# Tuning a minibinder against Hspc4-1

The target is the Hspc4-1 protein, or possibly one domain of it: MNLVRWTPFGEFDHLVRSLEQSRSPVRRADWLPLVDIRESVESYHIDVEVPAVAAEDLSVTVAEGVLNVSGERRSAVSDEDNRTHRTERRYGRFERSFSLPEDADPEAISAESRDGVLYLSIAKRAPEVAKKIDVKVS

The starting design is a 92-residue minibinder with four helices: SEEEKEQERLIRESDMIRFEVARLKRKVKEGKLSKEELLKFAKKHSKLFERLAKFFGIPYSEEMVEALLKEGGESTWLKYLDFLQEMFKKVQ

This is the structural model for those sequences.
């Protein structure tokens, strides 16, 4: 909504409202787990929603600054023993890749799978500027 | 479908910058982000953001964003970065 002559603020406010009111896009055929990305003072975090995925079916790797999370959700239901009326859950292999920021330490990554969520934590590198300041002062 | 293929490409390309956007937000909140840094970031990824906005059927232009970021202050910058993160969230 533009209350004055053309300005970028009113145009942008309209974009924000349009996005808020937009519907989710057409459902994908393949499954990609939802993620949350968080940052704490000492670490970056990725929470990956992977319900019903066994730990042995999860893989977390890092190469060239890219963190890769992959795995497979297997269907446990046999058609021989059941009548399926509707399948809304997605199954199969998935993969998500994230470029790590420059201050993330690829050697300091931990992973924990709990309650259907894979919690990844990537520690930040020690600040180089802080070390230089300490040496000069002392 | 072609729409589904584009959606997957948008998700994967967004994943490559989600941490950078999060860090930019932190820098704004700490008063450590320059206007020049933010404009460079927005210009660098303008094609991706236009494609994301197009996927949702909303008009996004590099020219509008450049004016917005140049004329706005830190609260405007946070709104812009929040808007990007919302697109990343909704496309998945």
């Amino acid at each position: 909504m533009n209350l004055v002559r053309w300005t970028p603020f009113g145009e942008f406010d309209h974009l924000v409202r349009s996005l808020e009111q937009s519907r989710s896009p057409v459902r994908r055929a393949d499954w990609l787990p939802l993620v949350d990305i968080r940052e704490s003072v000492e670490s970056y975090h990725i929470d990956v929603e992977v319900p019903a995925v066994a730990a042995e079916d999860l893989s977390v790797t890092v190469a060239e600054g890219v963190l890769n999370v992959s795995g497979e959700r297997r269907s446990a239901v046999s058609d021989e023993d059941n009548r399926t009326h509707r399948t809304e859950r997605r199954y199969g292999r998935f993969e998500r890749s994230f470029s790590l920021p420059e201050d993330a330490d690829p050697e300091a990554i931990s992973a924990e799978s709990r309650d259907g969520v894979l919690y990844l934590s990537i520690a930040k590198r020690a600040p180089e500027v802080a070390k230089k300041i300490d040496v000069k002062v002392s | 479908s072609e729409e589904e293929k584009e959606q997957e490409r948008l998700i994967r390309e967004s994943d490559m910058i989600r941490f950078e956007v999060a860090r930019l937000k932190r820098k704004v909140k700490e008063g450590k982000l320059s206007k020049e840094e933010l404009l460079k970031f927005a210009k660098k990824h303008s094609k991706l953001f236009e494609r994301l906005a197009k996927f949702f059927g909303i008009p996004y232009s590099e020219e509008m964003v450049e004016a917005l970021l140049k004329e706005g202050g830190e609260s405007t910058w946070l709104k812009y970065l929040d808007f990007l993160q919302e697109m990343f969230k909704k496309v998945q």

The site has two main parts. The binder's first helix lies against the target's strands, where hydrophobic Ile37, Tyr44, Ile46 and Phe98 are bordered by charged Glu39 and Arg96. The rest of the binder gathers around a target helix carrying Phe9, Phe12, Leu15, Val16 and Leu19.

All structures here are modeled, and every binding outcome is a prediction drawn from them rather than a measurement. Each trial mutates the best design so far, called the template, and is compared with it.

1. Is E3P/M87V worth making? Not for binding, where no change is expected. In helix 4, valine keeps the contact that the binder's Met87 makes with target Leu19, so a shorter hydrophobic side chain seems adequate. In helix 1, proline gives up only Glu3's faint contact with target Val26. The template stays.

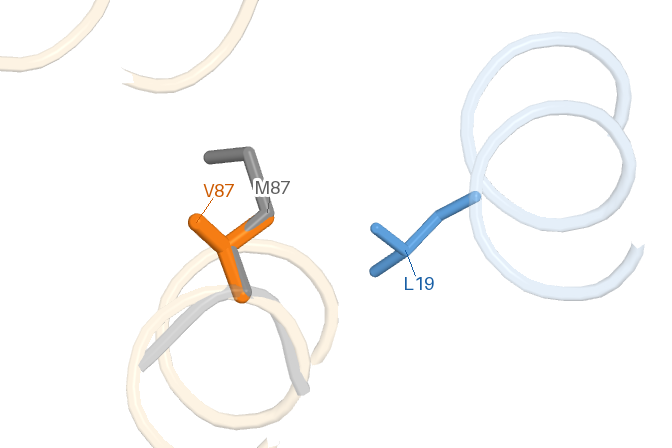
M87V beside target Leu19, with the old side chain in gray, the new one in orange and the target in blue. Dashes in these pictures mark polar contacts in a single prediction; the text follows the consensus of the predictions, so the two can differ.

2. True or false: D15E would outperform the template. False, it is predicted to bind far worse. The binder's Asp15, in helix 1, forms a salt bridge with target Arg96 and rests against Phe98. Glutamate keeps the charge, yet the variant has no reliable modeled placement. Its extra methylene may push the carboxylate out of position.

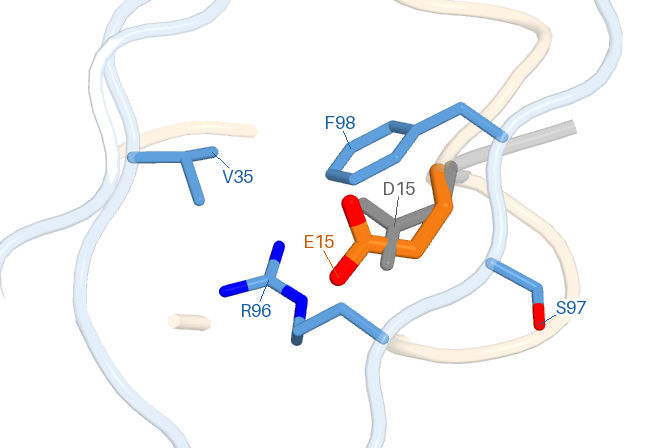
D15E, laid onto the template's pose, with target Val35, Arg96, Ser97 and Phe98.

3. Is F19Y/L68Q a help, a hindrance or neither? A large hindrance to predicted binding. The binder's Phe19 nestles among target Ile37, Tyr44, Ile46 and Pro101, while its Leu68 meets target Pro8, Phe9 and Phe12. Both mutations bring polar groups into hydrophobic patches, which may be why no convincing complex emerges. Either or both could be responsible.

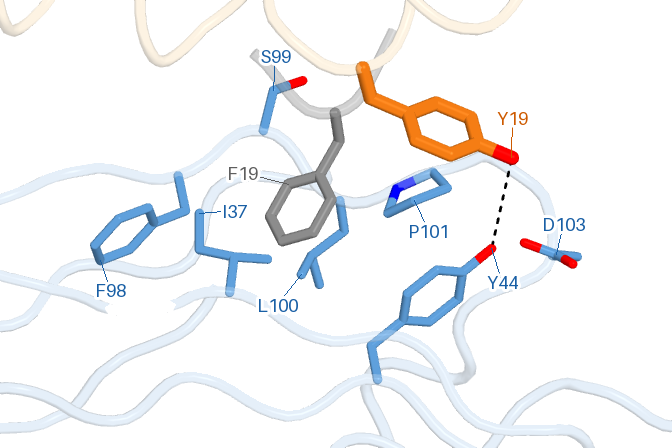
F19Y among target residues including Ile37, Tyr44 and Pro101.

4. Would D15L be worth a try? Probably not; binding is predicted to fall sharply. Leucine branches like aspartate but cannot form the salt bridge to target Arg96, and the binder's placement becomes uncertain. Together with D15E, this suggests that the position needs both a negative charge and a short reach.

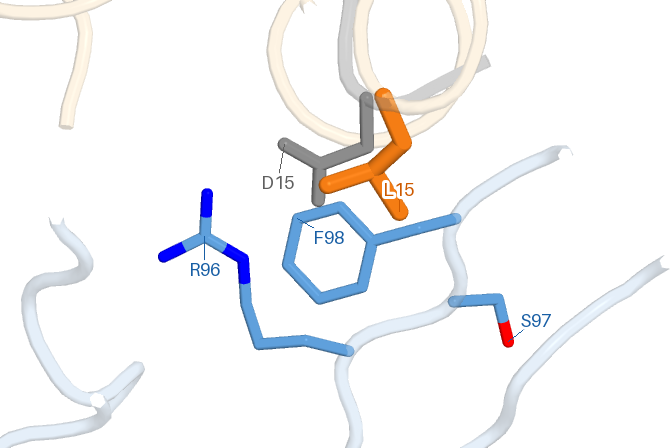
D15L, laid onto the template's pose, with target Arg96, Ser97 and Phe98.

5. True or false: F83A would improve on the template. False, it is expected to bind much more weakly. From helix 4, the binder's Phe83 covers target Phe12, Leu15, Val16 and Leu19. Removing the ring probably leaves a hollow against this hydrophobic stripe, and the model finds no dependable way to seat the variant.

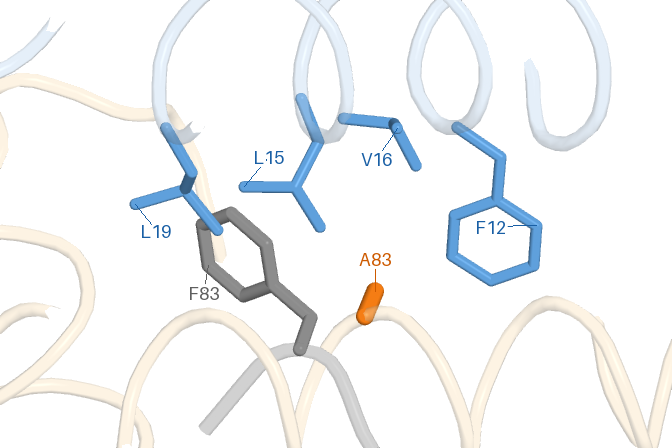
F83A facing target Phe12, Leu15, Val16 and Leu19.

6. Does T76N help, hinder or do neither? Neither, really, according to the prediction. The binder's Thr76, in helix 4, only grazes target Phe9, while asparagine leans on target Phe12. Trading one small polar side chain for another seems to matter little here, and threonine stays.

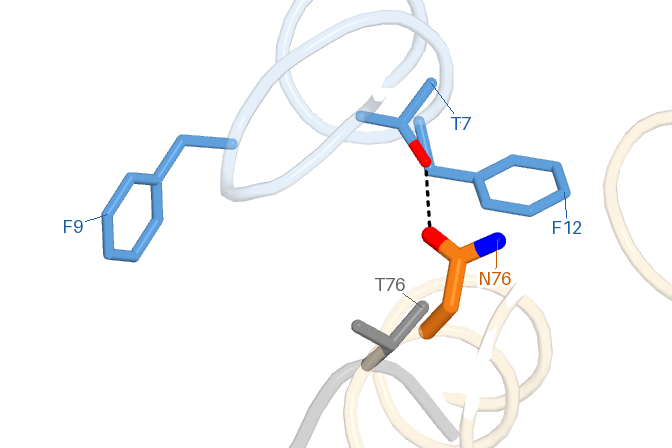
T76N near target Thr7, Phe9 and Phe12.

7. What about K47E: is it worth it? Probably, yes. A gain in binding is predicted. Neither lysine nor glutamate at this helix 2 position has a lasting contact with the target. Elsewhere the binder's Glu4 picks up target Val26, but the contacts do not really explain why reversing the charge helps. K47E joins the template.

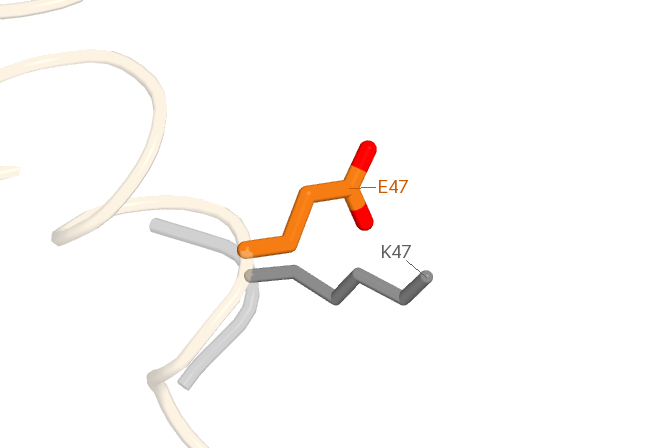
K47E, with no target residue close enough to be drawn.

8. True or false: I11Y would beat the new template. False, its predicted binding is far poorer. The binder's Ile11, in helix 1, sits against target Leu32. Tyrosine is longer and ends in a polar hydroxyl, so it may not fit that space, although the variant's placement is too uncertain to confirm a clash.

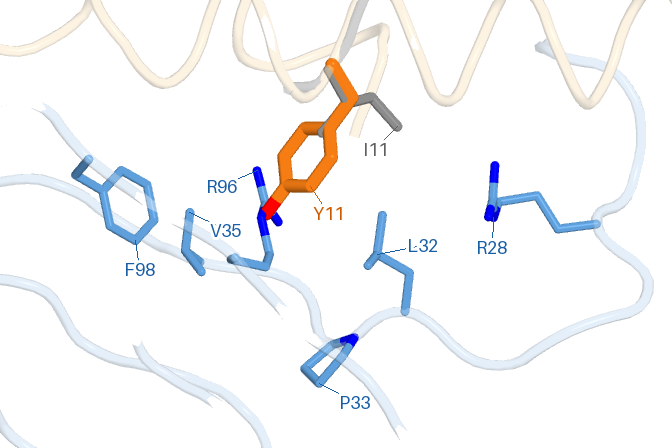
I11Y, laid onto the template's pose, with target residues including Arg28, Leu32 and Arg96.

9. What is the verdict on E8P/F19W: help, hindrance or neither? A hindrance, with weaker binding predicted. Tryptophan at binder position 19 reaches target Arg38 and His45 but loses phenylalanine's contacts with Phe98 and Leu100. Binder position 8 only skims the target before and after, though proline could distort helix 1 by removing a backbone hydrogen bond. The trial cannot separate the two effects.

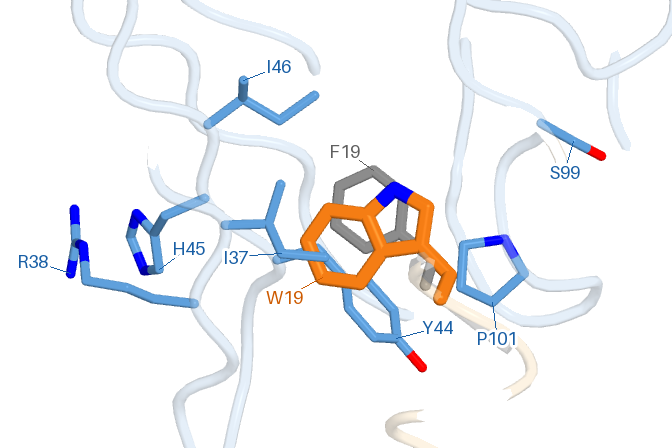
F19W among target residues including Ile37, Arg38, Tyr44 and His45.

10. Is there anything to gain from E86Q? Not for binding; no change is expected. The binder's Glu86, in helix 4, lies against target Leu19, and glutamine makes only a glancing contact there. Neither the charge nor that contact appears to count for much, and the template is unchanged.

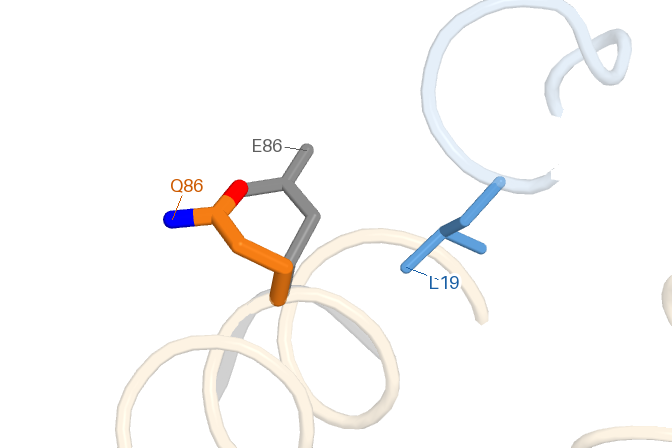
E86Q beside target Leu19.

11. True or false: I58L/V65A would outperform the template. True, it is predicted to bind better. At position 58, in a binder loop, leucine keeps isoleucine's contacts with target Ser18 and Leu19 but lets go of Leu15. Position 65, in helix 3, has no stable target contact either way. Elsewhere the binder's Arg23 gains a hydrogen bond to target Tyr44, which may contribute. Neither mutation can be credited alone, and both are carried forward.

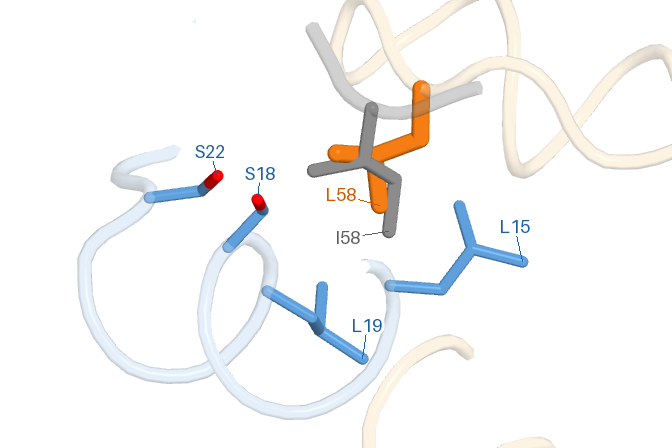
I58L with target Leu15, Ser18, Leu19 and Ser22.

12. Would A22L be a help, a hindrance or neither? A help, and the predicted gain is large. The binder's Ala22, in helix 1, scarcely reaches target Glu39, whereas leucine settles against Ile37, Arg38 and Glu39. The larger hydrophobic side chain probably fills unused space over this strand, one helical turn from the binder's Phe19. A22L enters the template.

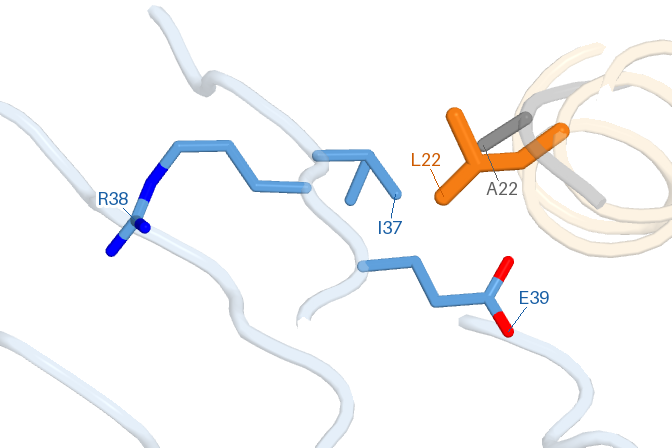
A22L beside target Ile37, Arg38 and Glu39.

13. Is F83D a worthwhile change? Probably not; binding is predicted to fall. Aspartate keeps target Phe12 and touches Phe9, but loses the ring's contacts with Leu15, Val16 and Leu19. It also sits near the like charge of target Asp13. The binder shifts, and its Glu8 loses a salt bridge to target Arg28. A small charged group seems poorly suited to this hydrophobic face.

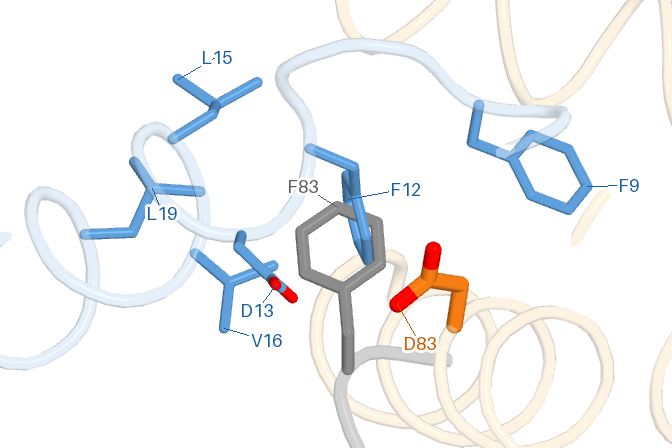
F83D with target residues including Phe9, Phe12 and Asp13.

14. True or false: F83L would do better than the template. False, the two are predicted to tie. Leucine touches target Phe12, Leu15, Val16 and Leu19, just as phenylalanine does. Set beside alanine and aspartate, this suggests that the position needs hydrophobic bulk but can do without an aromatic ring. The template keeps Phe83.

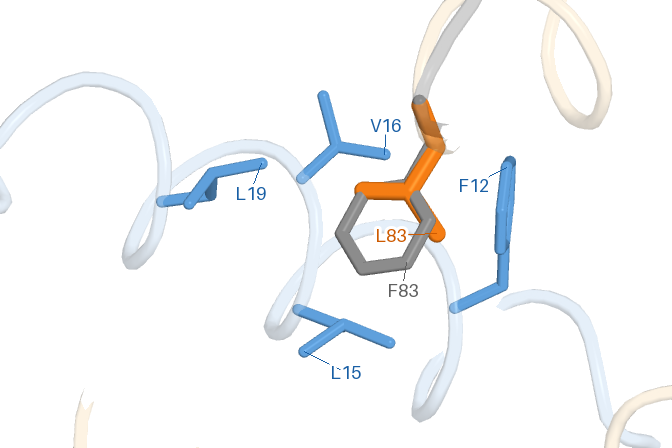
F83L facing target Phe12, Leu15, Val16 and Leu19.

15. How does Y80E/E86S fare: help, hindrance or neither? A hindrance to modeled binding. In helix 4, the binder's Tyr80 rests on target Phe12, while glutamate instead hydrogen-bonds to target Trp6. Serine at 86 loosens the contact with target Leu19. The binder also moves, and its Gln7 and Glu8 lose their hold on target Arg28. Poorer packing on the target helix is a plausible cause, but neither mutation is tested alone.

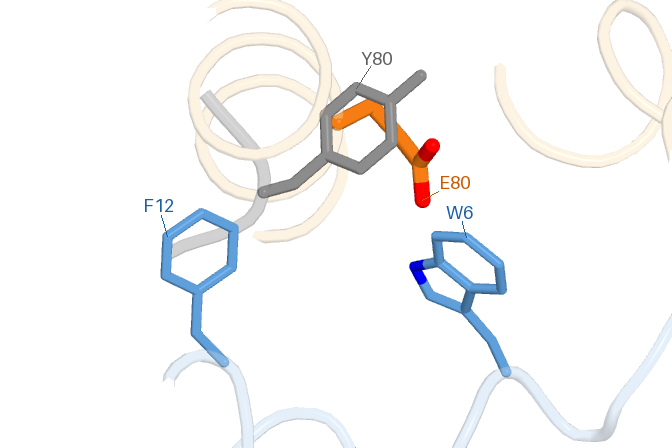
Y80E near target Trp6 and Phe12.

16. Would Q92L be worth it? Not for binding, which is expected to stay about the same. The binder's C-terminal Gln92 touches target Leu34 and hydrogen-bonds to Arg96 and the backbone of Val35. Leucine loses those bonds and only brushes the surface, so they seem to add little, perhaps because a chain end is mobile. The template keeps glutamine.

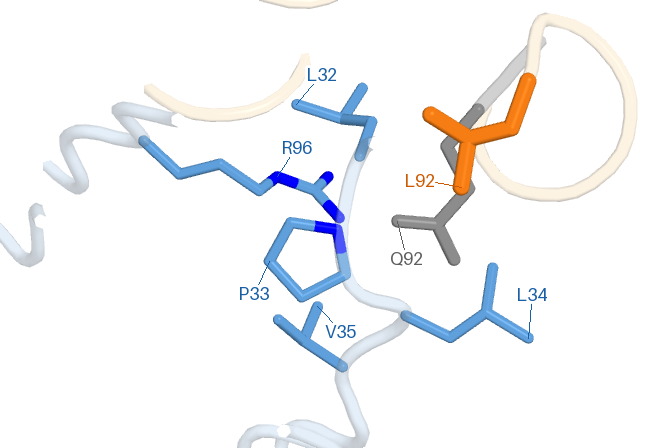
Q92L with target residues including Leu34, Val35 and Arg96.

The best design overall comes from trial 12 and carries A22L/K47E/I58L/V65A. Its interface is modeled with confidence, and it is predicted to bind far better than the starting design.

Its sequence is: SEEEKEQERLIRESDMIRFEVLRLKRKVKEGKLSKEELLKFAKKHSELFERLAKFFGLPYSEEMAEALLKEGGESTWLKYLDFLQEMFKKVQ

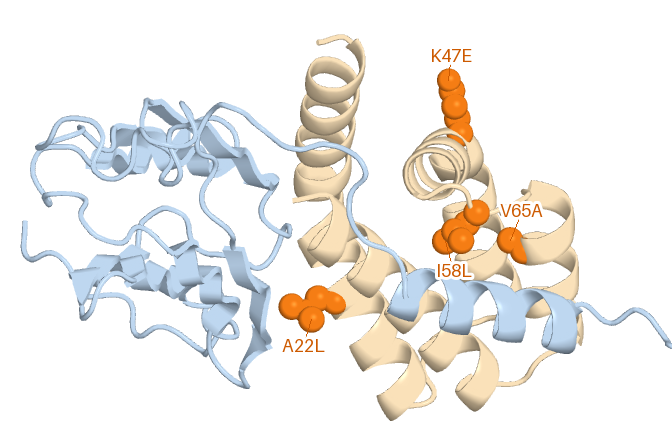
The final complex, with the target in pale blue, the binder in pale orange and the side chains of A22L/K47E/I58L/V65A as orange spheres.

So what does this target want? Against its strands, the predictions favor a binder helix with a short acidic Asp15 paired to target Arg96, flanked by hydrophobic Ile11, Phe19 and Leu22. Leucine at 22 gives the largest predicted gain. Further along, the binder's Arg23 and Arg26 form modeled salt bridges with target Asp103 and Glu39, though no trial tests them.

Against the target's helix, the predictions favor a bulky hydrophobic side chain at binder position 83, either phenylalanine or leucine. The binder's Leu68 and Tyr80 also look worth keeping, although each is changed only as part of a pair. K47E and I58L/V65A are favored too, for less evident reasons, while binder positions 76, 86, 87 and 92 tolerate some change.

The predictions argue against lengthening or neutralizing the binder's Asp15, putting tyrosine at 11, or making 83 small or acidic. With less certainty, they also discourage replacing its Phe19 with tyrosine or tryptophan, putting proline at 8, or making 68 and 80 more polar.